How can a small protein cover oily patches on several helices and a tail while accommodating the many charged side chains around them? That is the problem posed by this site on a YlbF family regulator from Eubacteriales.

Target sequence: MEQSLIDATERYAETIRNTDVYKNYQGQLFLIRQNPEKYQRVNEFRRKNYELQQSDGRDMDERIEALAEELERFREDPVVDDFFRAELAFCRMMQEVNLRVTEAIDFDMEFPL

Starting minibinder, 93 residues: SSFPRFFRLYNRIWRRLEKPMENLPESRQDLVFYLFWNGYKSIVKNSENAIERAAGFFERISKYLSRKGSADSREVERLLKPFYEIVEEERER

Co-folded model of the target and the binder:
């Protein structure tokens, strides 16, 4: 039983790796890493986003607007824009996959939405 | 028991917020999505206080969407109630 679940999980991962979304993300990741300066800027944005998510929420509207404007400026560079679009697409796919798995495994919900 | 309920609730709330977010400019949509995705990753990795931080973040994002006119404030409050219940349960452990 446990081995069959392990095997199914490995096939699941292989299916993900064979998607166009995953392959495009990996390709864009490879390309952006060829430009260390641009990759560093992307990572600085990722850190700011993570810090905003972990924050106490002070001035949230102002912080969201400021970070969104920074993202708009990043997107003026097509190399950076292509990378962010690929990363977002991969993240959206993974979230949808997780949604489907969670919904297929029916837990008794005690609080309706 | 809290984690299964939280994961299912997290996913349902996300699906309800996706459509209101379409009323925002693209960069705001993408940023808000990054913030939701980071919260989800924290829960999956079982980071310290991940549920409480994710619930607090959902509250702030939902209120942001309401202030921008993208979401009904009554609907936002209804979505947040189960998160507060889960947070209270986690604090009582």
């Amino acid at each position: 039983m446990e081995q069959s679940l392990i095997d199914a999980t490995e096939r699941y991962a292989e299916t993900i790796r064979n998607t166009d979304v995953y392959k495009n993300y990996q390709g864009q990741l490879f390309l952006i890493r060829q430009n260390p300066e641009k990759y560093q800027r992307v990572n600085e944005f990722r850190r700011k986003n993570y810090e905003l998510q972990q924050s106490d929420g002070r001035d949230m509207d102002e912080r969201i607007e400021a970070l969104a404007e920074e993202l708009e400026r990043f997107r003026e560079d097509p190399v950076v824009d292509d990378f962010f679009r690929a990363e977002l697409a991969f993240c959206r796919m993974m979230q949808e996959v997780n949604l489907r798995v969670t919904e297929a495994i029916d837990f008794d919900m005690e609080f309706p939405l | 028991s809290s984690f299964p309920r939280f994961f299912r609730l997290y996913n349902r709330i996300w699906r309800r917020l996706e459509k209101p977010m379409e009323n925002l400019p693209e960069s705001r949509q993408d940023l808000v999505f990054y913030l939701f995705w980071n919260g989800y990753k924290s829960i999956v990795k079982n980071s310290e206080n991940a549920i409480e931080r994710a619930a607090g973040f959902f509250e702030r994002i939902s209120k942001y969407l309401s202030r921008k006119g993208s979401a009904d404030s009554r609907e936002v409050e209804r979505l947040l109630k189960p998160f507060y219940e889960i947070v209270e349960e986690e604090r009582e452990r």

Every structure and binding effect here is computed, not measured. Each round edits the baseline, the best binder so far. Residues with three-letter names belong to the target unless assigned to the binder.

## Round 1

Q: Binder leucine 9 touches Phe111, arginine 15 meets Leu99 and Glu103, and leucine 35 lies against Asn49, Leu52 and Gln53. What if they become methionine, lysine and lysine, respectively?

A: The variant ranks worse and cannot be placed reliably. Burying a charge at position 35 may contribute.

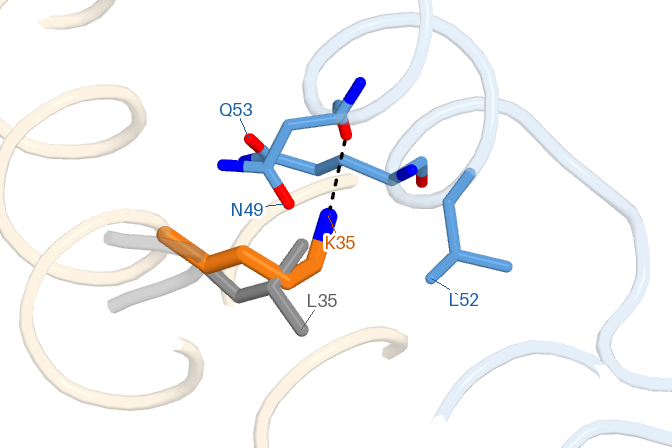
Leucine 35 (gray) to lysine (orange), with target Asn49, Leu52 and Gln53 (blue). Each close-up shows one of several predicted models, with close polar atoms joined by dashes; only those that persist from model to model count as bonds in the text.

## Round 2

Q: What about tyrosine 40 to leucine with tyrosine 64 to lysine? The first hydrogen-bonds to Asn98; the second contacts Asp61, Ile64 and Glu65.

A: Predicted binding is reduced. With no trustworthy pose, the cause stays open.

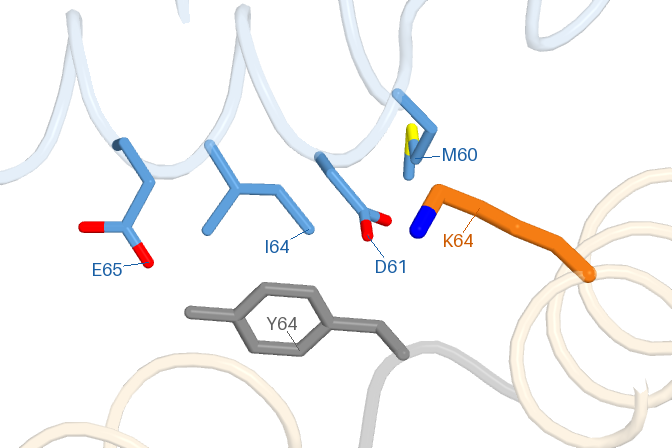
Tyrosine 64 to lysine, overlaid on the earlier pose, with Asp61, Ile64 and Glu65.

## Round 3

Q: In the binder's first helix, proline rests on Phe107. What does proline 4 to lysine do?

A: Predicted binding is unchanged. Lysine only grazes Asp106, suggesting the proline's contact is dispensable.

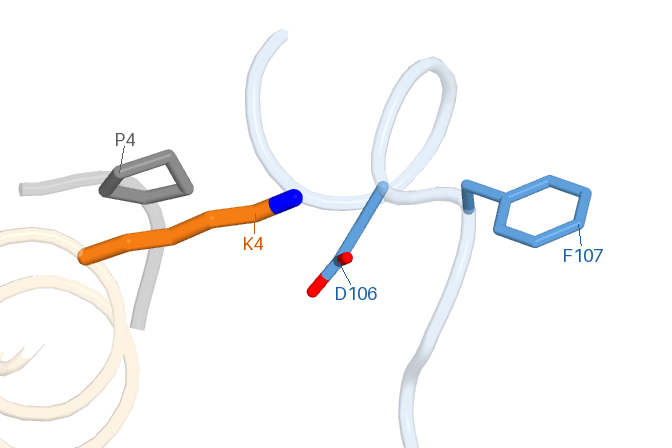
Proline 4 to lysine, with Asp106 and Phe107.

## Round 4

Q: Consider asparagine 11 to methionine, arginine 28 to histidine and leucine 31 to isoleucine. Asparagine meets Leu99 and Thr102, arginine forms salt bridges with Glu65 and Glu72, and leucine touches Ile64, Leu67 and Ala68. What follows?

A: The trio comes out ahead in the prediction and becomes the baseline. Methionine lies along Gln95, Asn98 and Leu99, histidine hydrogen-bonds to Glu65, and isoleucine additionally reaches Phe45 and Leu71. Fuller nonpolar packing may explain the shared gain.

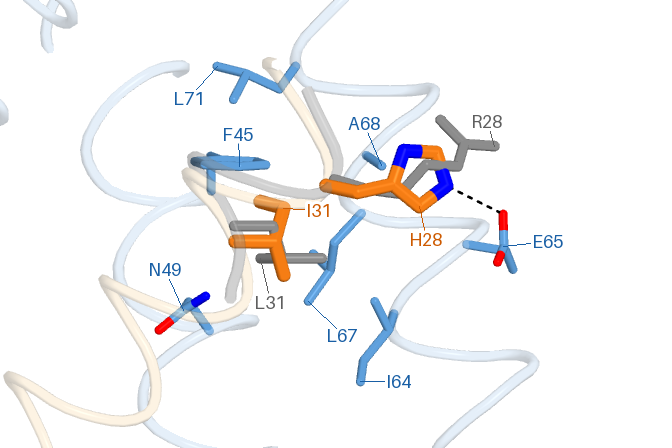
Leucine 31 to isoleucine and arginine 28 to histidine, with Phe45, Glu65 and Leu71.

## Round 5

Q: How do arginine 53 to tyrosine, isoleucine 61 to valine and proline 82 to alanine fare? The originals respectively hydrogen-bond to Gln54, skim Met60 and Ile64, and touch Leu113.

A: The ranking holds, as does the baseline. Tyrosine and valine make no lasting contact, and alanine meets Phe111. These positions seem peripheral.

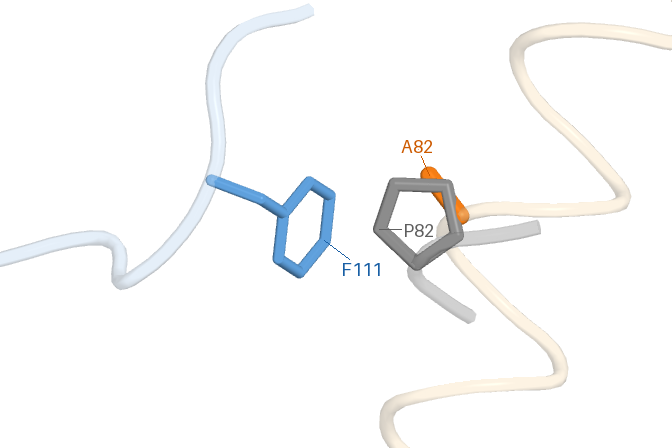
Proline 82 to alanine, with Phe111 and the old binder overlaid on the new pose.

## Round 6

Q: Binder glycine 39 brushes Gln53, while glycine 56 has no steady partner. What comes of glycine 39 to asparagine with glycine 56 to arginine?

A: Predicted binding is greatly improved, and both edits are kept. Asparagine hydrogen-bonds to Gln53, while arginine finds no partner. The new bond may help, and replacing either glycine could steady its helix.

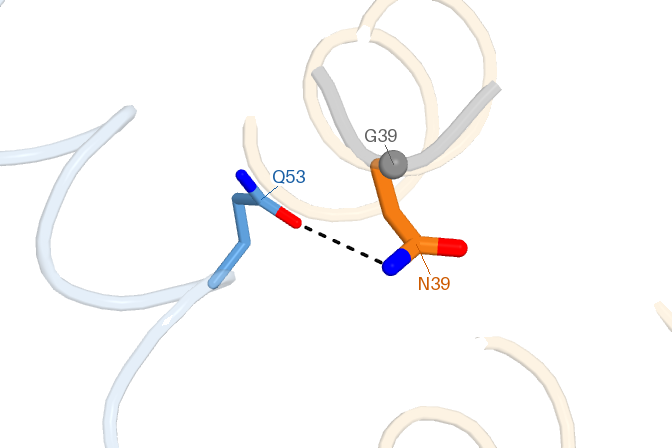
Glycine 39 to asparagine, with Gln53.

## Round 7

Q: With proline still against Phe107, how does proline 4 to lysine fare on this baseline?

A: It again ranks level and is dropped. Lysine holds no contact, so position 4 appears tolerant.

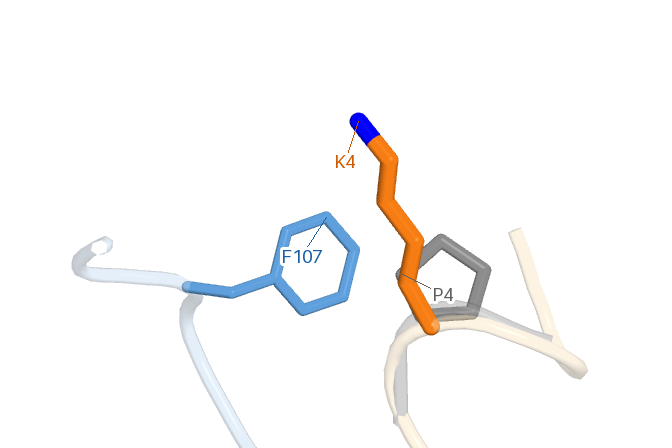
Proline 4 to lysine, with Phe107.

## Round 8

Q: Take arginine 5 to leucine, glutamate 18 to leucine and tyrosine 64 to methionine. Arginine touches Met109, glutamate hydrogen-bonds to Gln95, and tyrosine covers Asp61 and Ile64. What happens?

A: The variant ranks far worse. Position 5 adds Phe107, but 18 loses its hydrogen bond and 64 loses Ile64. Either loss could matter.

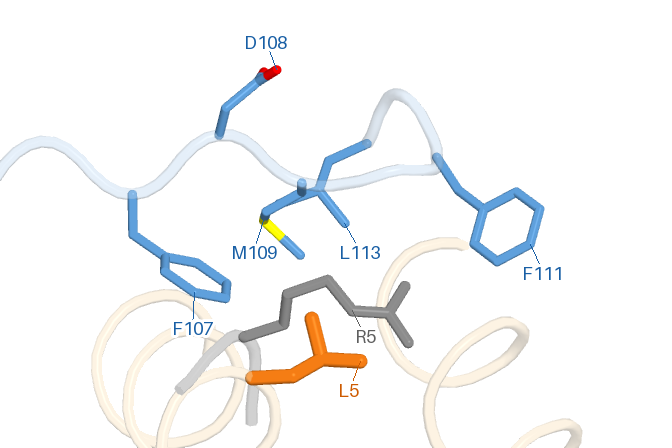
Arginine 5 to leucine, with Phe107 and Met109.

## Round 9

Q: What about leucine 35 to isoleucine with tyrosine 64 to arginine, where both originals touch Ile64?

A: The pair is predicted to bind much more weakly. Arginine forms a salt bridge with Asp61 and isoleucine retains Leu52 and Gln53, but neither reaches Ile64. The charge pair apparently cannot offset the lost packing.

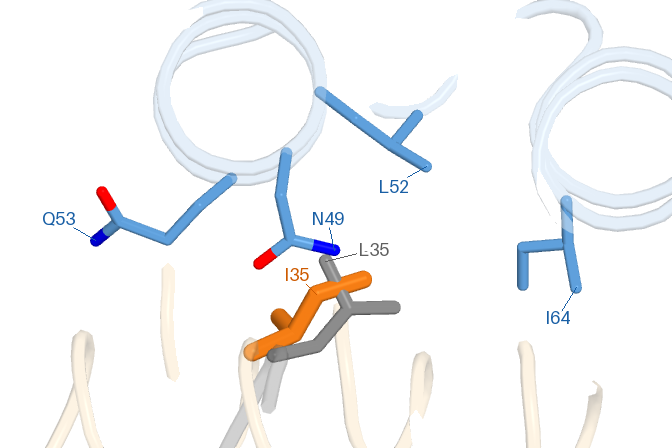
Leucine 35 to isoleucine, with Asn49, Leu52, Gln53 and Ile64.

## Round 10

Q: Binder arginine 8 forms a salt bridge with Asp106, hydrogen-bonds to the Phe107 backbone and lies against Phe107 and Met109. What does arginine 8 to phenylalanine do?

A: This lone edit is predicted to improve binding and joins the baseline. The ring nestles among Thr102, Ile105, Phe107 and Met109. Covering this largely nonpolar patch probably outweighs the polar bonds given up.

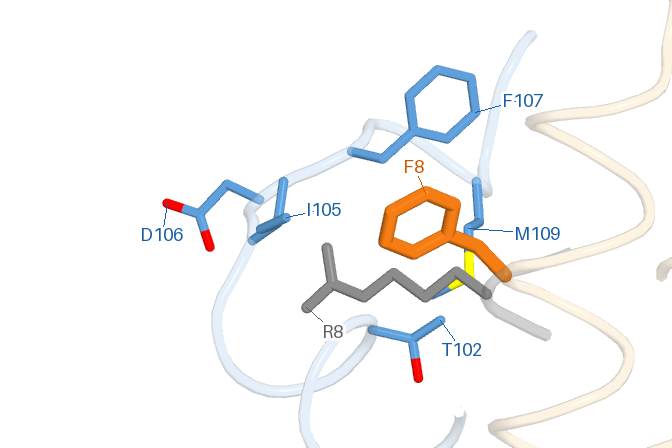
Arginine 8 to phenylalanine, with Thr102, Ile105, Asp106, Phe107 and Met109.

## Round 11

Q: Tyrosine 64 to phenylalanine removes a hydroxyl that hydrogen-bonds to Glu65. Does it matter?

A: Predicted binding is unchanged, so tyrosine stays. The ring still covers Asp61 and Ile64, and is likely the useful part.

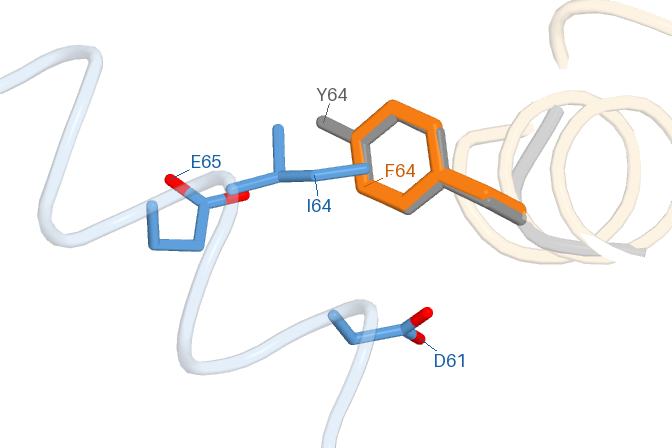
Tyrosine 64 to phenylalanine, with Asp61, Ile64 and Glu65.

## Round 12

Q: What of arginine 60 to serine, where arginine hydrogen-bonds to the backbone of Ser55 and Asp56?

A: It ranks about the same and is not kept. Serine merely skims Asp56, Gly57 and Met60, so those loop bonds seem to add little.

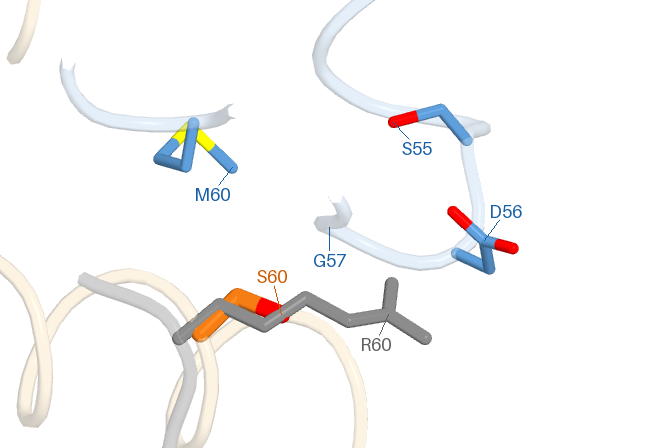
Arginine 60 to serine, with Ser55, Asp56, Gly57 and Met60.

## Round 13

Q: Binder methionine 11 spans Gln95, Asn98, Leu99 and Thr102, while the binder's own asparagine 49, in a loop, has no partner. What follows methionine 11 to aspartate with asparagine 49 to glycine?

A: The design comes out behind in the prediction. Aspartate retains only Leu99 and is probably too short and polar, though the glycine may also cost something.

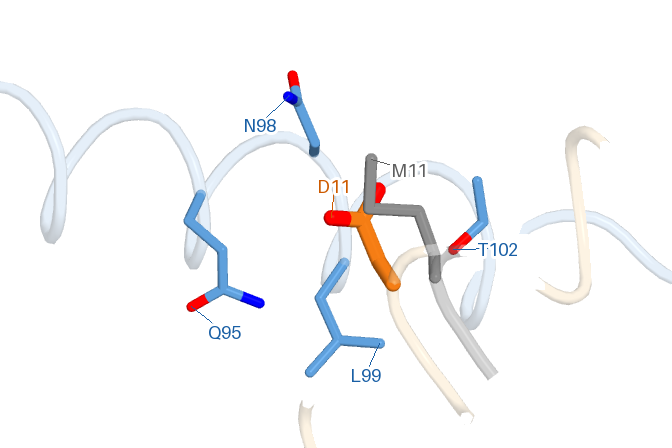
Methionine 11 to aspartate, with Gln95, Asn98, Leu99 and Thr102.

## Round 14

Q: Consider phenylalanine 33 to glutamate, valine 44 to phenylalanine and arginine 67 to serine. The original ring covers Leu88, Cys91, Arg92 and Gln95, valine has no steady contact, and arginine pairs with Asp61. What results?

A: Predicted binding is sharply reduced. Glutamate makes only a salt bridge to Arg92, position 44 stays unengaged, and serine hydrogen-bonds to Asp61. Losing the ring's broad cover is a plausible cause.

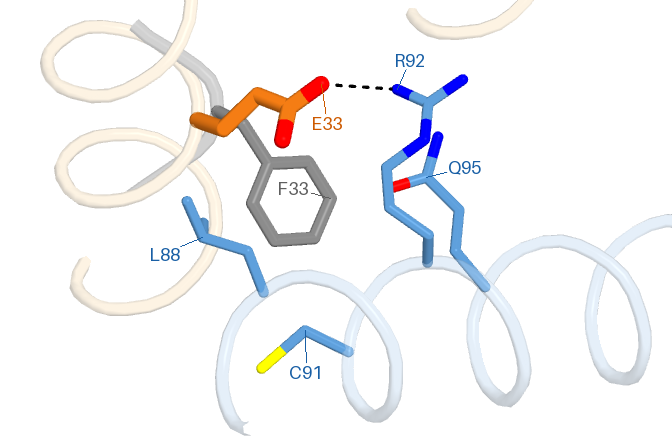
Phenylalanine 33 to glutamate, with Leu88, Cys91, Arg92 and Gln95.

## Round 15

Q: What if methionine 11 to aspartate accompanies phenylalanine 33 to glutamate? Both originals lie along the target helix bearing Gln95.

A: The combination ranks worse. Aspartate touches only Leu99 and glutamate pairs with Arg92, again suggesting lost packing. The drop is milder than in round 14, hinting that the other edits there contributed.

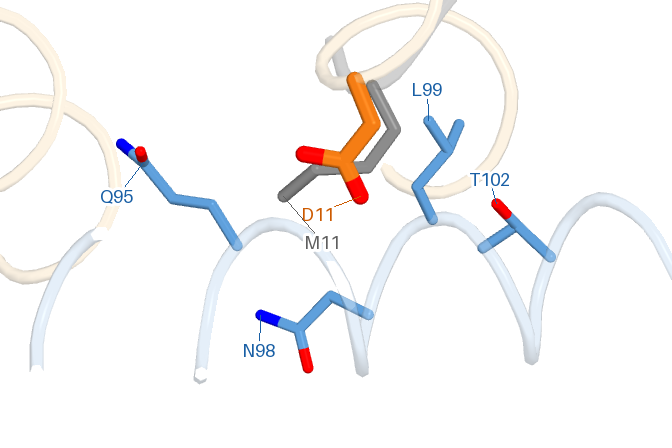
Methionine 11 to aspartate, with Gln95, Asn98, Leu99 and Thr102.

## Round 16

Q: Phenylalanine 33 to leucine and leucine 35 to phenylalanine swap two side chains whose partners include Gln95 and Ile64, respectively. How does the swap fare?

A: It is predicted to impair binding severely. Position 33 loses Gln95, and 35 loses Ile64 and its backbone hydrogen bond to Asn49. Shape seems to matter beyond oiliness.

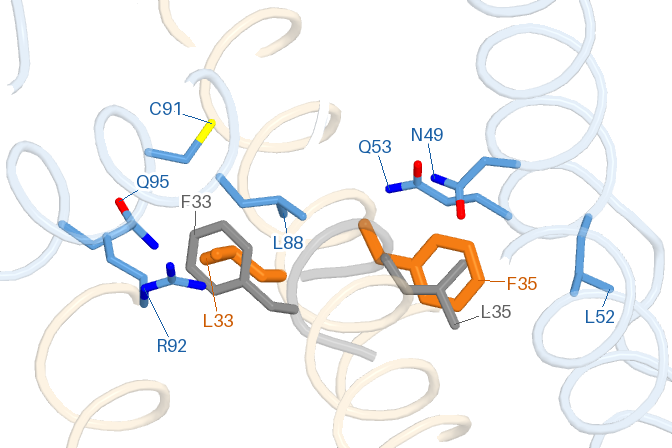
Leucine 35 to phenylalanine and phenylalanine 33 to leucine, with Asn49, Leu52, Leu88 and Gln95.

## Round 17

Q: What about phenylalanine 8 to leucine, histidine 28 to glutamate and phenylalanine 57 to alanine? Their respective partners include Ile105, Glu65 and Gln53.

A: The variant falls far behind in the prediction. Leucine misses Ile105, glutamate sits near the likewise negative Glu65, and alanine loses contact. Repulsion and thinner packing may both count.

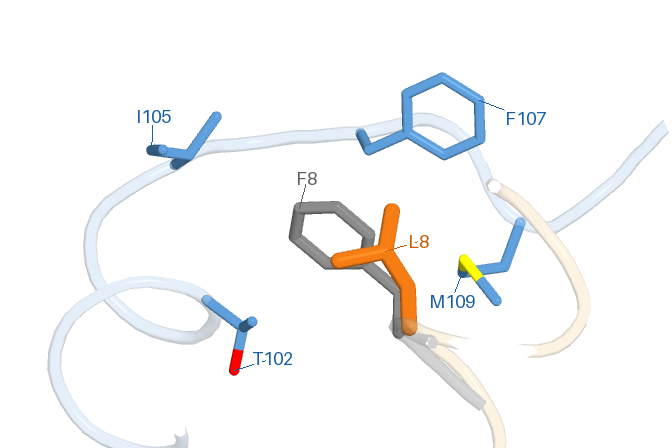
Phenylalanine 8 to leucine, with Thr102, Ile105, Phe107 and Met109.

## Round 18

Q: What does glutamate 85 to aspartate do at a fourth-helix position without steady target contact?

A: Predicted binding is unchanged, and the baseline stands. Aspartate also lacks a partner, which probably explains it.

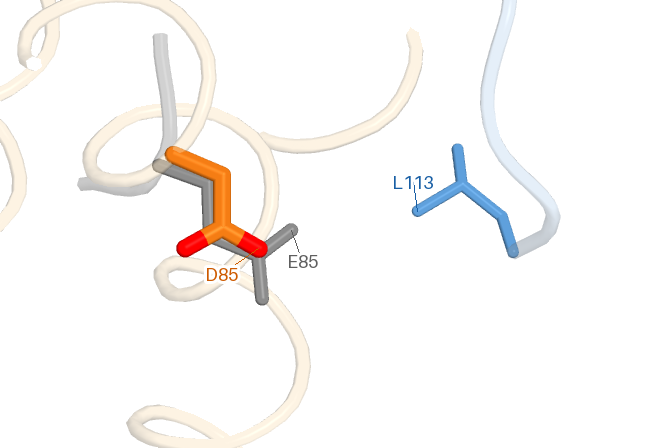
Glutamate 85 to aspartate, with Leu113.

## Round 19

Q: Take leucine 9 to tryptophan, tyrosine 34 to glutamate and asparagine 39 to tyrosine. The originals meet, in turn, Met109; Phe84, Glu87 and Leu88; and Gln53. What happens?

A: The design ranks far worse. Tryptophan keeps Met109 and the new tyrosine bonds to the Gln53 backbone, while glutamate turns to Asn49. Vacating the patch around Phe84 is a likely, though unisolated, cause.

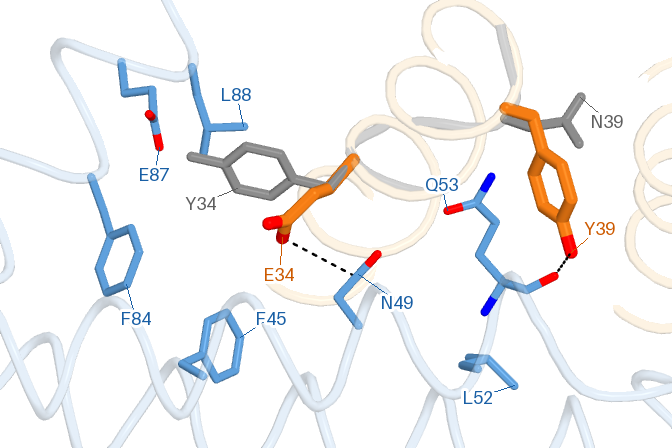
Tyrosine 34 to glutamate and asparagine 39 to tyrosine, with Asn49, Gln53, Phe84, Glu87 and Leu88.

## What the target wants

The best design carries the edits of rounds 4, 6 and 10. Its interface is confidently modelled, and it is predicted to bind far more tightly than the start.

Final sequence: SSFPRFFFLYMRIWRRLEKPMENLPESHQDIVFYLFWNNYKSIVKNSENAIERAARFFERISKYLSRKGSADSREVERLLKPFYEIVEEERER

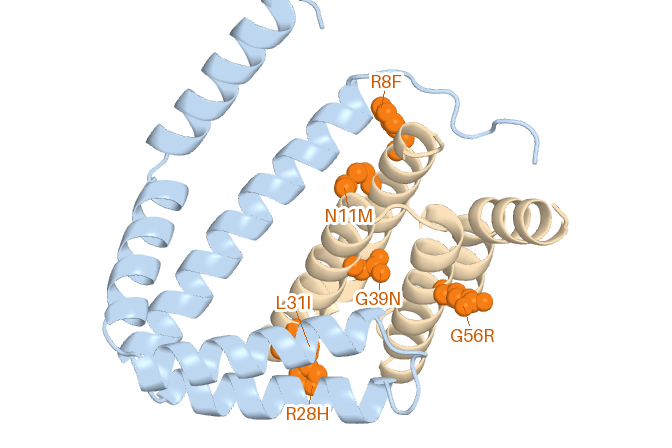
The final complex, with the target pale blue, the binder pale orange and the changed side chains as orange spheres.

On the binder's first helix, the predictions favor Phe8 against the nonpolar start of the target's tail, the only gain traced to a single edit, and a long uncharged side chain such as Met11. On its second helix they favor Ile31, Phe33, Tyr34 and Leu35 for close packing, flanked by His28 and Asn39 for hydrogen bonds. On its third they favor an aromatic ring at 64, with or without a hydroxyl, and possibly arginine over glycine at 56. Binder positions 4, 60 and 85 tolerate the edits tried.

The warnings all come from combined edits, but the predictions disfavor acids at binder positions 11, 28, 33 and 34, reshaping leucine 35, and trading the rings at 33, 34 or 64 for charged or aliphatic side chains, even when a salt bridge is gained.